# Reviewing a minibinder against an RNA polymerase sigma factor

A glycine, lying within a helix where it leaves the backbone uncovered, marks this site on an alphaproteobacterial RNA polymerase sigma factor. Nonpolar side chains and several arginines make up much of the remaining surface. The binder is a helical miniprotein of 69 residues.

Target sequence: MSDDILGHIPALRAYSRALCRSVPDADDLVQETLLRAIENAHRYRPGTNMRAWLFTIMRNRFLTNCQKSARERTGAADCASRVPQVKAGQEWHMQASELQAALRRMPRHYREAIVLVGALGETYLDASRILDCDIGTIKSRVNRARTMLRKVLQPAF

Starting binder: PTREEFKRVLYIGLQNFAKYPDNEESDKDPEFQALMDFAEEIVHDDMPEVIMLLAKRNVRFYLAWKRAQ

The predicted pose of the binder on its target:
């Protein structure tokens, strides 16, 4: 059980980056997901898609963390801007990838859909369960995300 | 491959998403490894896992599309 869960760490790292704005936050989310999964291993149904079960745990932890941050920051609007960050333009200059920038700029619900289905290969059905929305919505979000990526990649000729 | 050639590969892959099976048949094409080696050279950002997975699937779609021409 624990070894099966740990084998999905690369996939969990990928999805966590789709959810979180920073690498440290994404890495924390992976750790939280693994701990929660191990604590709740008895709830996993053998023979079902373990990776989708783990993604559901991760998304639920992420959403809970967002709610806690909102409550803890009541009355303190944007003080998180105290630490200077490398601007997106400078990241482009030093670590250029049009595809990466497009994914980062993309609204989260589109990014989640294209990462789960388009990158990680989840079925539309399992993505609908992970994201808690109907399959038609997932298909629409994937198509919109593909369009956004294709515009950035359009050949120069 | 150049950067522009790689962008074209991904563009075609995304255009042909779901029109071809996502399987390892294209992985046998020598071009697959060359394209993936190039992807590894240019993808060193805070989302490398996502980009490499997306690239791999779309290279597969591109090569499947190319075989069907």
């Amino acid at each position: 059980m624990s070894d099966d869960i740990l084998g999905h760490i690369p996939a969990l790292r990928a999805y966590s980056r789709a959810l979180c704005r920073s690498v440290p936050d994404a890495d924390d989310l992976v750790q939280e997901t693994l701990l929660r999964a191990i604590e709740n291993a008895h709830r996993y149904r053998p023979g079902t898609n373990m990776r989708a079960w783990l993604f559901t745990i991760m998304r639920n932890r992420f959403l809970t963390n967002c709610q806690k941050s909102a409550r803890e920051r009541t009355g303190a609007a944007d003080c998180a801007s105290r630490v200077p960050q490398v601007k997106a333009g400078q990241e482009w200059h030093m670590q250029a990838s049009e595809l990466q920038a497009a994914l980062r700029r993309m609204p989260r619900h589109y990014r989640e859909a294209i990462v789960l289905v388009g990158a990680l290969g989840e079925t539309y059905l399992d993505a609908s369960r992970i994201l808690d929305c109907d399959i038609g919505t997932i298909k629409s979000r994937v198509n919109r995300a593909r369009t956004m990526l294709r515009k950035v990649l359009q050949p120069a000729f | 491959p150049t950067r522009e050639e790689f962008k074209r590969v991904l563009y075609i892959g995304l255009q042909n998403f779901a029109k071809y099976p996502d399987n390892e048949e294209s992985d046998k094409d020598p071009e697959f490894q060359a394209l993936m080696d190039f992807a590894e050279e240019i993808v060193h950002d805070d989302m490398p896992e996502v980009i490499m997975l997306l690239a791999k699937r779309n290279v597969r779609f591109y090569l499947a599309w190319k075989r069907a021409q």

All structures and effects described here come from computation, and none from experiment. Each candidate makes one change to the template, meaning the best binder so far, and a change is carried forward only where stated.

## Candidate 1: Leu54

The predicted effect of lysine in place of Leu54, judged against the template, is a large reduction in binding. From the binder's fourth helix, leucine rests against target Leu99, Gly118 and Ala119. The lysine variant cannot be placed reliably, probably because this nonpolar patch offers nothing to offset a buried charge.

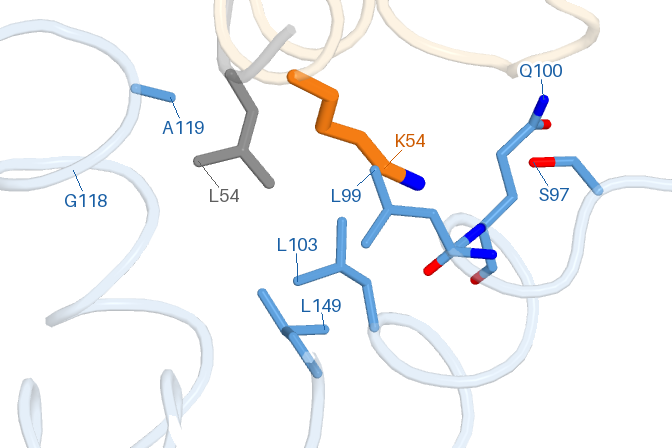
Lysine (orange) in place of Leu54 (gray), overlaid on the template's pose, with target residues including Leu99, Gly118 and Ala119 in blue. Only one of the repeated predictions is pictured each time, with dashes for its possible hydrogen bonds; a bond that most other predictions lack is treated as absent in the text.

## Candidate 2: Glu49

Glutamine in place of Glu49 appears highly detrimental to modelled binding. This fourth-helix glutamate forms salt bridges with target Arg13 and Arg17 and touches Ala14. Glutamine has nearly the same shape yet leaves the pose uncertain, which suggests that the charge matters.

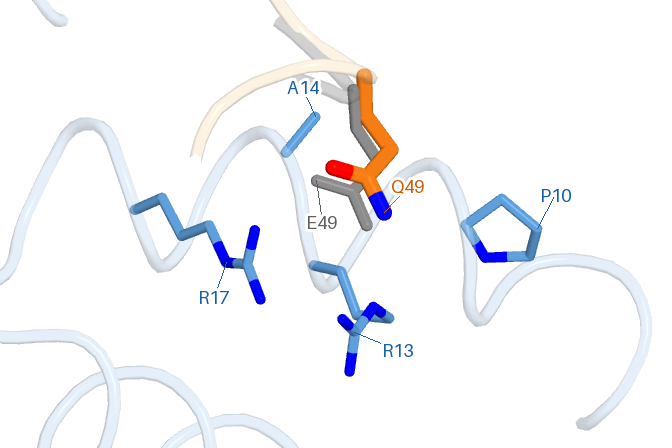
Glutamine in place of Glu49, with target Arg13, Ala14 and Arg17.

## Candidate 3: Ile51

Methionine in place of Ile51 yields a binder expected to grip less firmly than the template. Isoleucine, also on the fourth helix, lies against target Leu99 and Gln100. No dependable pose emerges with methionine, whose flexible chain may fit less snugly than a branched one.

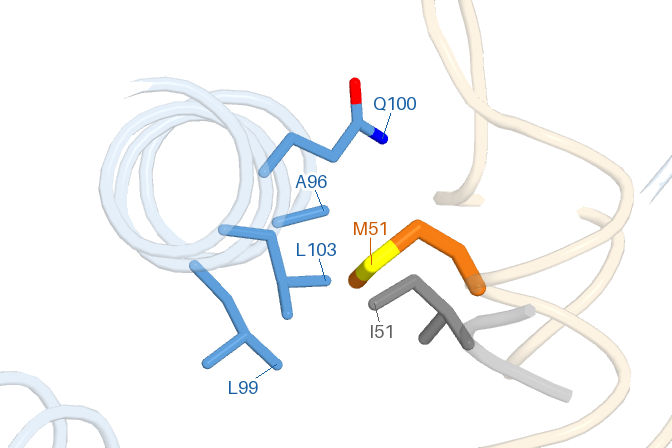
Methionine in place of Ile51, with target Leu99 and Gln100.

## Candidate 4: Arg8

With glutamate in place of Arg8, predicted recognition of the target is far poorer than in the template. This first-helix arginine has no consistent target partner and the variant's placement is uncertain, so contacts do not explain the loss. Reversing the charge might disturb the binder's own helix.

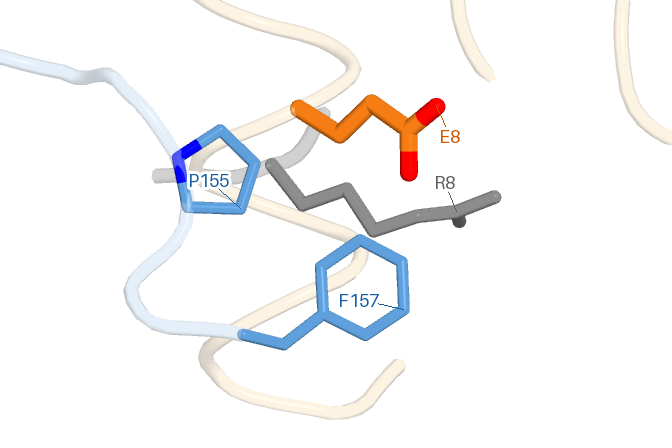
Glutamate in place of Arg8, overlaid on the template's pose, with target Pro155 and Phe157.

## Candidate 5: Phe17

The binder with isoleucine in place of Phe17 is predicted to underperform the template. The first-helix ring spans target Val117, Gly118, Val142 and Arg146, whereas isoleucine reaches only Gly118 and Arg146. Binder Leu14 also loses its backbone hydrogen bond to Arg146. A new bond from binder Glu4 to the backbone of target Ala156 apparently fails to compensate.

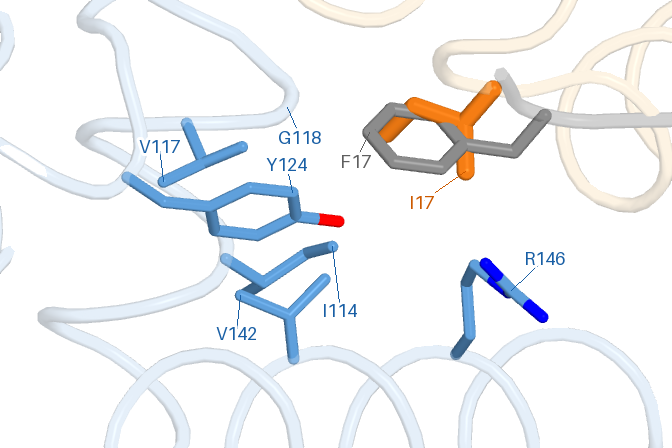
Isoleucine in place of Phe17, with target Val117, Gly118, Val142 and Arg146.

## Candidate 6: Leu10

Tyrosine in place of Leu10 is likely detrimental to binding in the model. Leucine, on the first helix, only grazes target Leu99 and Leu153, while tyrosine presses against both. The added contact does not help, perhaps because a bulky ring with a hydroxyl suits these leucines poorly.

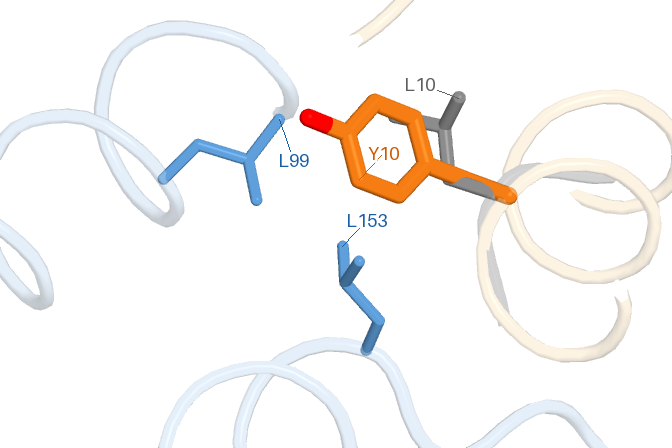
Tyrosine in place of Leu10, with target Leu99 and Leu153.

## Candidate 7: Leu53

The computed effect of methionine in place of Leu53 is a steep drop in binding. Leucine covers target Ala119 and Leu120 from the fourth helix, and the variant finds no convincing pose. Since both side chains are nonpolar, leucine's shape seems to be what counts.

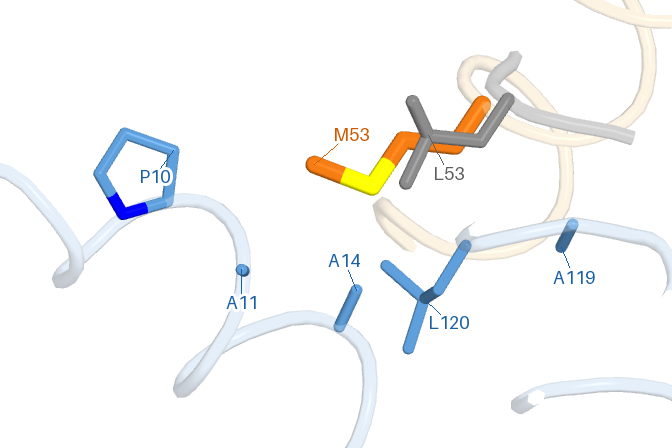
Methionine in place of Leu53, with target Ala119 and Leu120.

## Candidate 8: Ala18

Aspartate in place of Ala18 appears beneficial to predicted binding. Alanine makes no lasting contact from the first helix, but aspartate meets target Tyr124 and hydrogen-bonds to it. The backbone of binder Met47 also gains a bond to target Gln100. Pairing a carboxylate with the tyrosine hydroxyl plausibly explains the gain, and this candidate becomes the template.

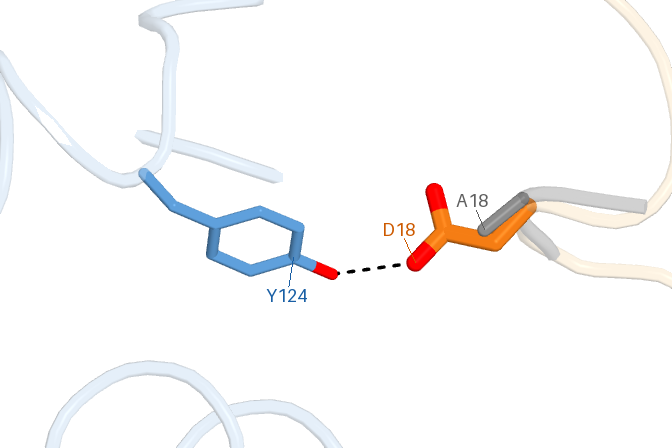
Aspartate in place of Ala18, with target Tyr124.

## Candidate 9: Asp46

Serine in place of Asp46 yields a binder modelled to hold the target much less firmly. This loop aspartate forms a salt bridge with target Arg104, touches Val23, and bonds through its backbone to Arg17 and Gln100. Serine keeps only the Arg17 bond, while binder Met47 trades its Gln100 bond for contact with target Leu103. The loop seems to lose its polar anchor.

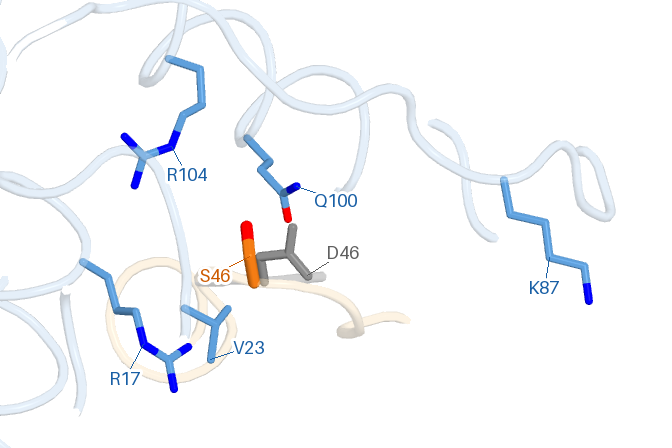
Serine in place of Asp46, with target Arg17, Val23, Gln100 and Arg104.

## Candidate 10: Arg3

With leucine in place of Arg3, computed recognition is about equal to the template's. Arginine, early in the first helix, bonds to the backbone of target Glu91 and leans on Trp92 and Met94. Leucine meets target Gln95 instead, and binder Met47 reaches Leu103. The exchange looks roughly even, and Arg3 stays.

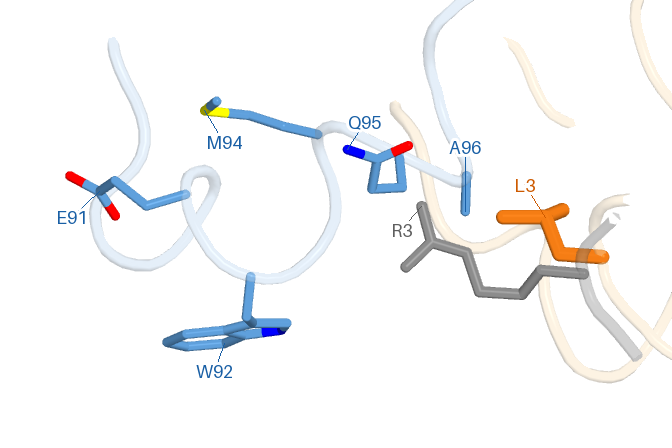
Leucine in place of Arg3, with target Glu91, Trp92, Met94 and Gln95.

## Candidate 11: Glu41

The binder with proline in place of Glu41 roughly matches the template in predicted binding. The third-helix glutamate has no regular target contact, and proline merely brushes target Trp92. Binder Met47 gains target Leu103 as binder Tyr11 loses Pro155. Proline often disrupts helices but seems tolerated here, though it is not kept.

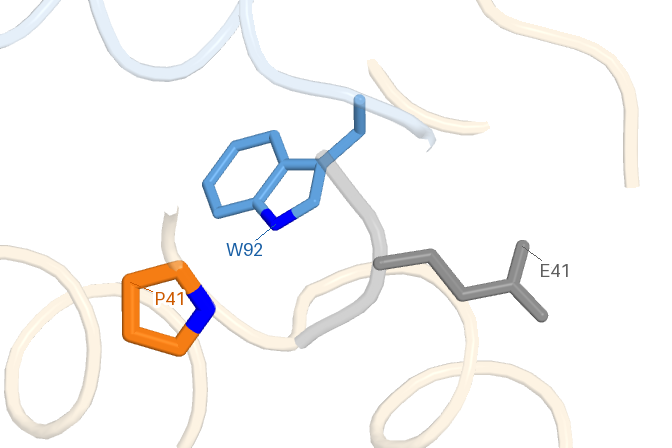
Proline in place of Glu41, with the template overlaid on the new pose beside target Trp92.

## Candidate 12: Met47

Isoleucine in place of Met47 is expected to be detrimental relative to the template. Methionine extends from the loop to target Arg17 and Gln100, with a backbone hydrogen bond to the latter. Isoleucine scarcely reaches Gln100, and binder Glu49 loses touch with target Ala14. The shorter, branched chain probably cannot span the same gap.

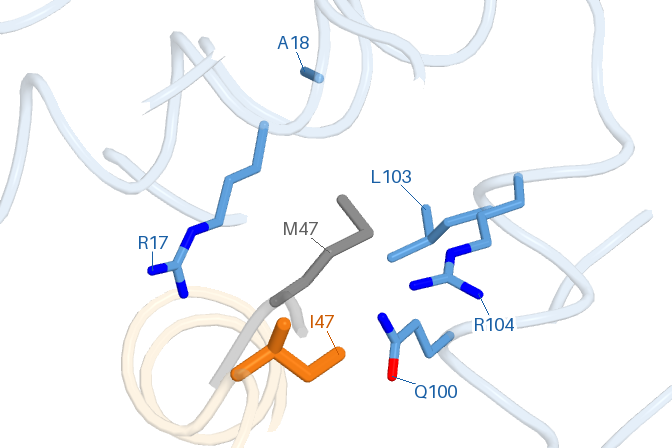
Isoleucine in place of Met47, with target Arg17, Gln100 and Leu103.

## Candidate 13: Leu54

The modelled effect of isoleucine in place of Leu54 is a reduction in binding. Both residues contact target Ala119, and binder Arg57 even gains contact with Gly118, so the contacts leave the result unexplained. Branching next to the backbone may suit this helix less well.

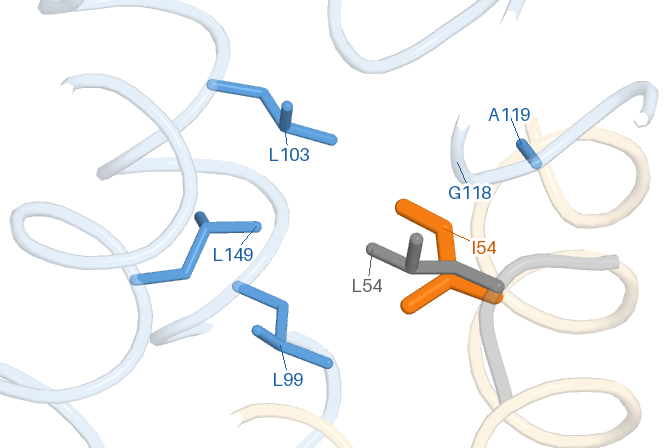
Isoleucine in place of Leu54, with target Leu99, Gly118 and Ala119.

## Candidate 14: Asp45

Glycine in place of Asp45 appears beneficial to computed binding. The loop aspartate lies against target Ala96 and Gln100, whereas glycine only skims Gln100. Binder Lys7 and His44 lose target Gln95 and His93, respectively. Binder Met47 gains Leu103, but it also does so in candidates that bring no improvement. Glycine's backbone freedom may instead let the loop relax. The change joins Asp18 in the template.

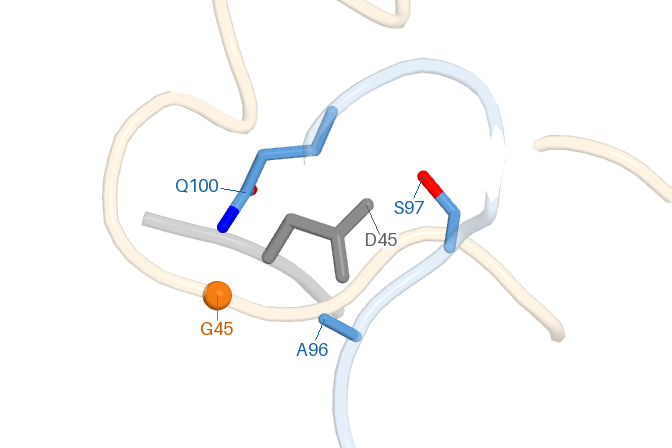
Glycine in place of Asp45, with target Ala96, Ser97 and Gln100.

## Candidate 15: Phe17

Alanine in place of Phe17 yields a binder predicted to grip more firmly than the template. Alanine gives up target Val117, Gly118 and Val142, keeping only Arg146. That arginine loses its bonds to the backbones of binder Leu14 and Gln15, but now nestles against Leu14 and forms a salt bridge with Asp18. Binder Arg3 also gains target Gln95.

Removing the ring plausibly lets Arg146 pair with Asp18, a partner that is absent from the isoleucine variant of candidate 5. Ala17 is carried forward.

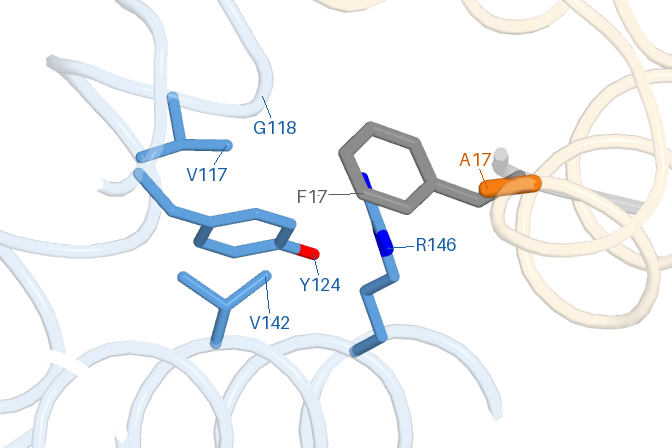
Alanine in place of Phe17, with target Val117, Gly118, Tyr124, Val142 and Arg146.

## Candidate 16: Asp46

With serine in place of Asp46 in the updated template, predicted recognition is poorer. Serine retains the backbone bond to target Gln100, loses Arg17 and Val23, and offers Arg104 a hydrogen bond instead of a salt bridge. The penalty is smaller than in candidate 9, but both results suggest a preference for negative charge.

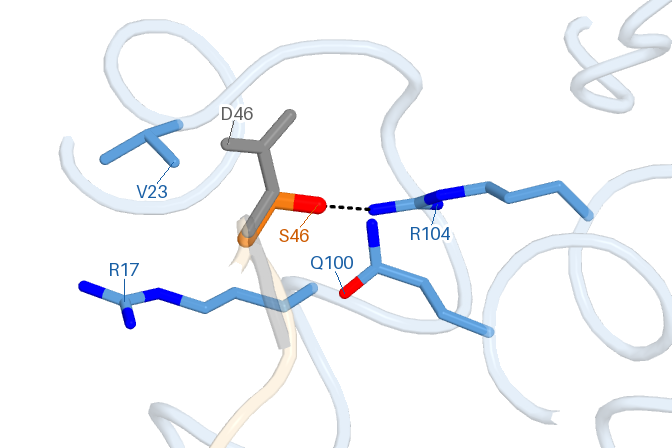
Serine in place of Asp46, with target Arg17, Val23, Gln100 and Arg104.

## Candidate 17: Ala17

The binder with tryptophan in place of Ala17 is computed to underperform the template by a wide margin. Tryptophan adds target Ile114 and Gly118 to the Arg146 contact, and binder Arg57 also gains Gly118. However, binder Asp18 loses its hydrogen bond to target Tyr124, and binder Leu14 reverts from packing to a backbone bond with Arg146. The large ring probably crowds the polar arrangement around Asp18.

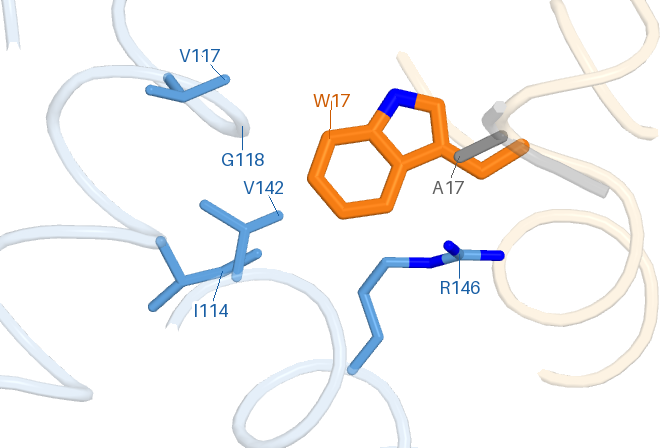
Tryptophan in place of Ala17, with target Ile114, Gly118 and Arg146.

## Candidate 18: Leu54

Glutamate in place of Leu54 is expected to be severely detrimental to binding. Leucine sits against target Ala119, and with glutamate the complex has no trustworthy arrangement. Together with the lysine result, this suggests that the patch rejects either charge.

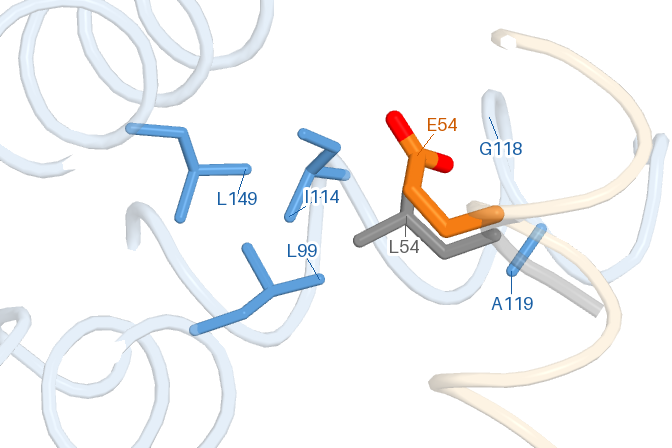
Glutamate in place of Leu54, with target Leu99, Gly118 and Ala119.

## Candidate 19: Arg3

The predicted effect of leucine in place of Arg3, judged against the current template, is essentially neutral. Either side chain rests on target Gln95, and binder Leu54 picks up Gly118 without evident benefit. The charge again seems dispensable, and the template stands.

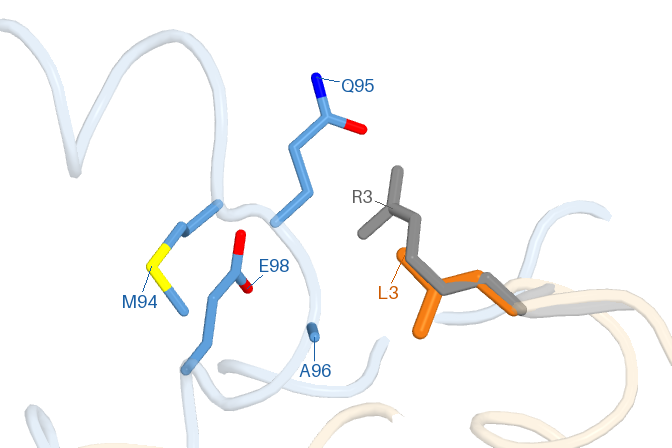
Leucine in place of Arg3, with target Met94, Gln95 and Glu98.

## The resulting design and the target's preferences

The best design is candidate 15, which carries alanine in place of Phe17, aspartate in place of Ala18 and glycine in place of Asp45. It is predicted to bind far better than the starting binder, and its interface is modelled with confidence.

Final binder: PTREEFKRVLYIGLQNADKYPDNEESDKDPEFQALMDFAEEIVHGDMPEVIMLLAKRNVRFYLAWKRAQ

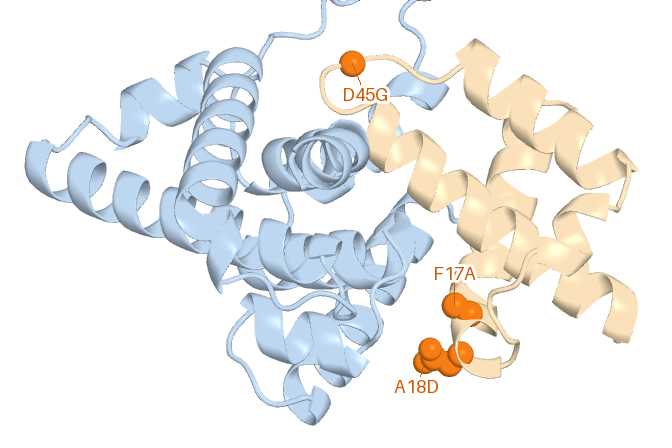
The final complex, with the target pale blue, the binder pale orange and the side chains that differ from the start as orange spheres.

The predictions favor a nonpolar face on the binder's fourth helix, with Ile51 against target Leu99 and Gln100, Leu53 against Ala119 and Leu120, and Leu54 against Ala119. Even conservative replacements fare worse there. Binder Lys7, Tyr11, Leu14, Val50 and Arg57 also line the interface, with Arg57 bonding to the backbone of target Gly118, but their preferences are untested.

Around this face, the models favor acidic side chains opposite the target's arginines: Glu49 for Arg13, Asp46 for Arg104, and Asp18 for Arg146 and nearby Tyr124. With Asp18 present, small alanine is preferred at binder position 17, while the loop does best with flexible Gly45 and long Met47. Binder positions 3 and 41 tolerate the changes tried.

The predictions argue against a charge at binder position 54, neutral replacements at 46 or 49, glutamate at 8, tyrosine at 10, and a large ring at 17 beside Asp18.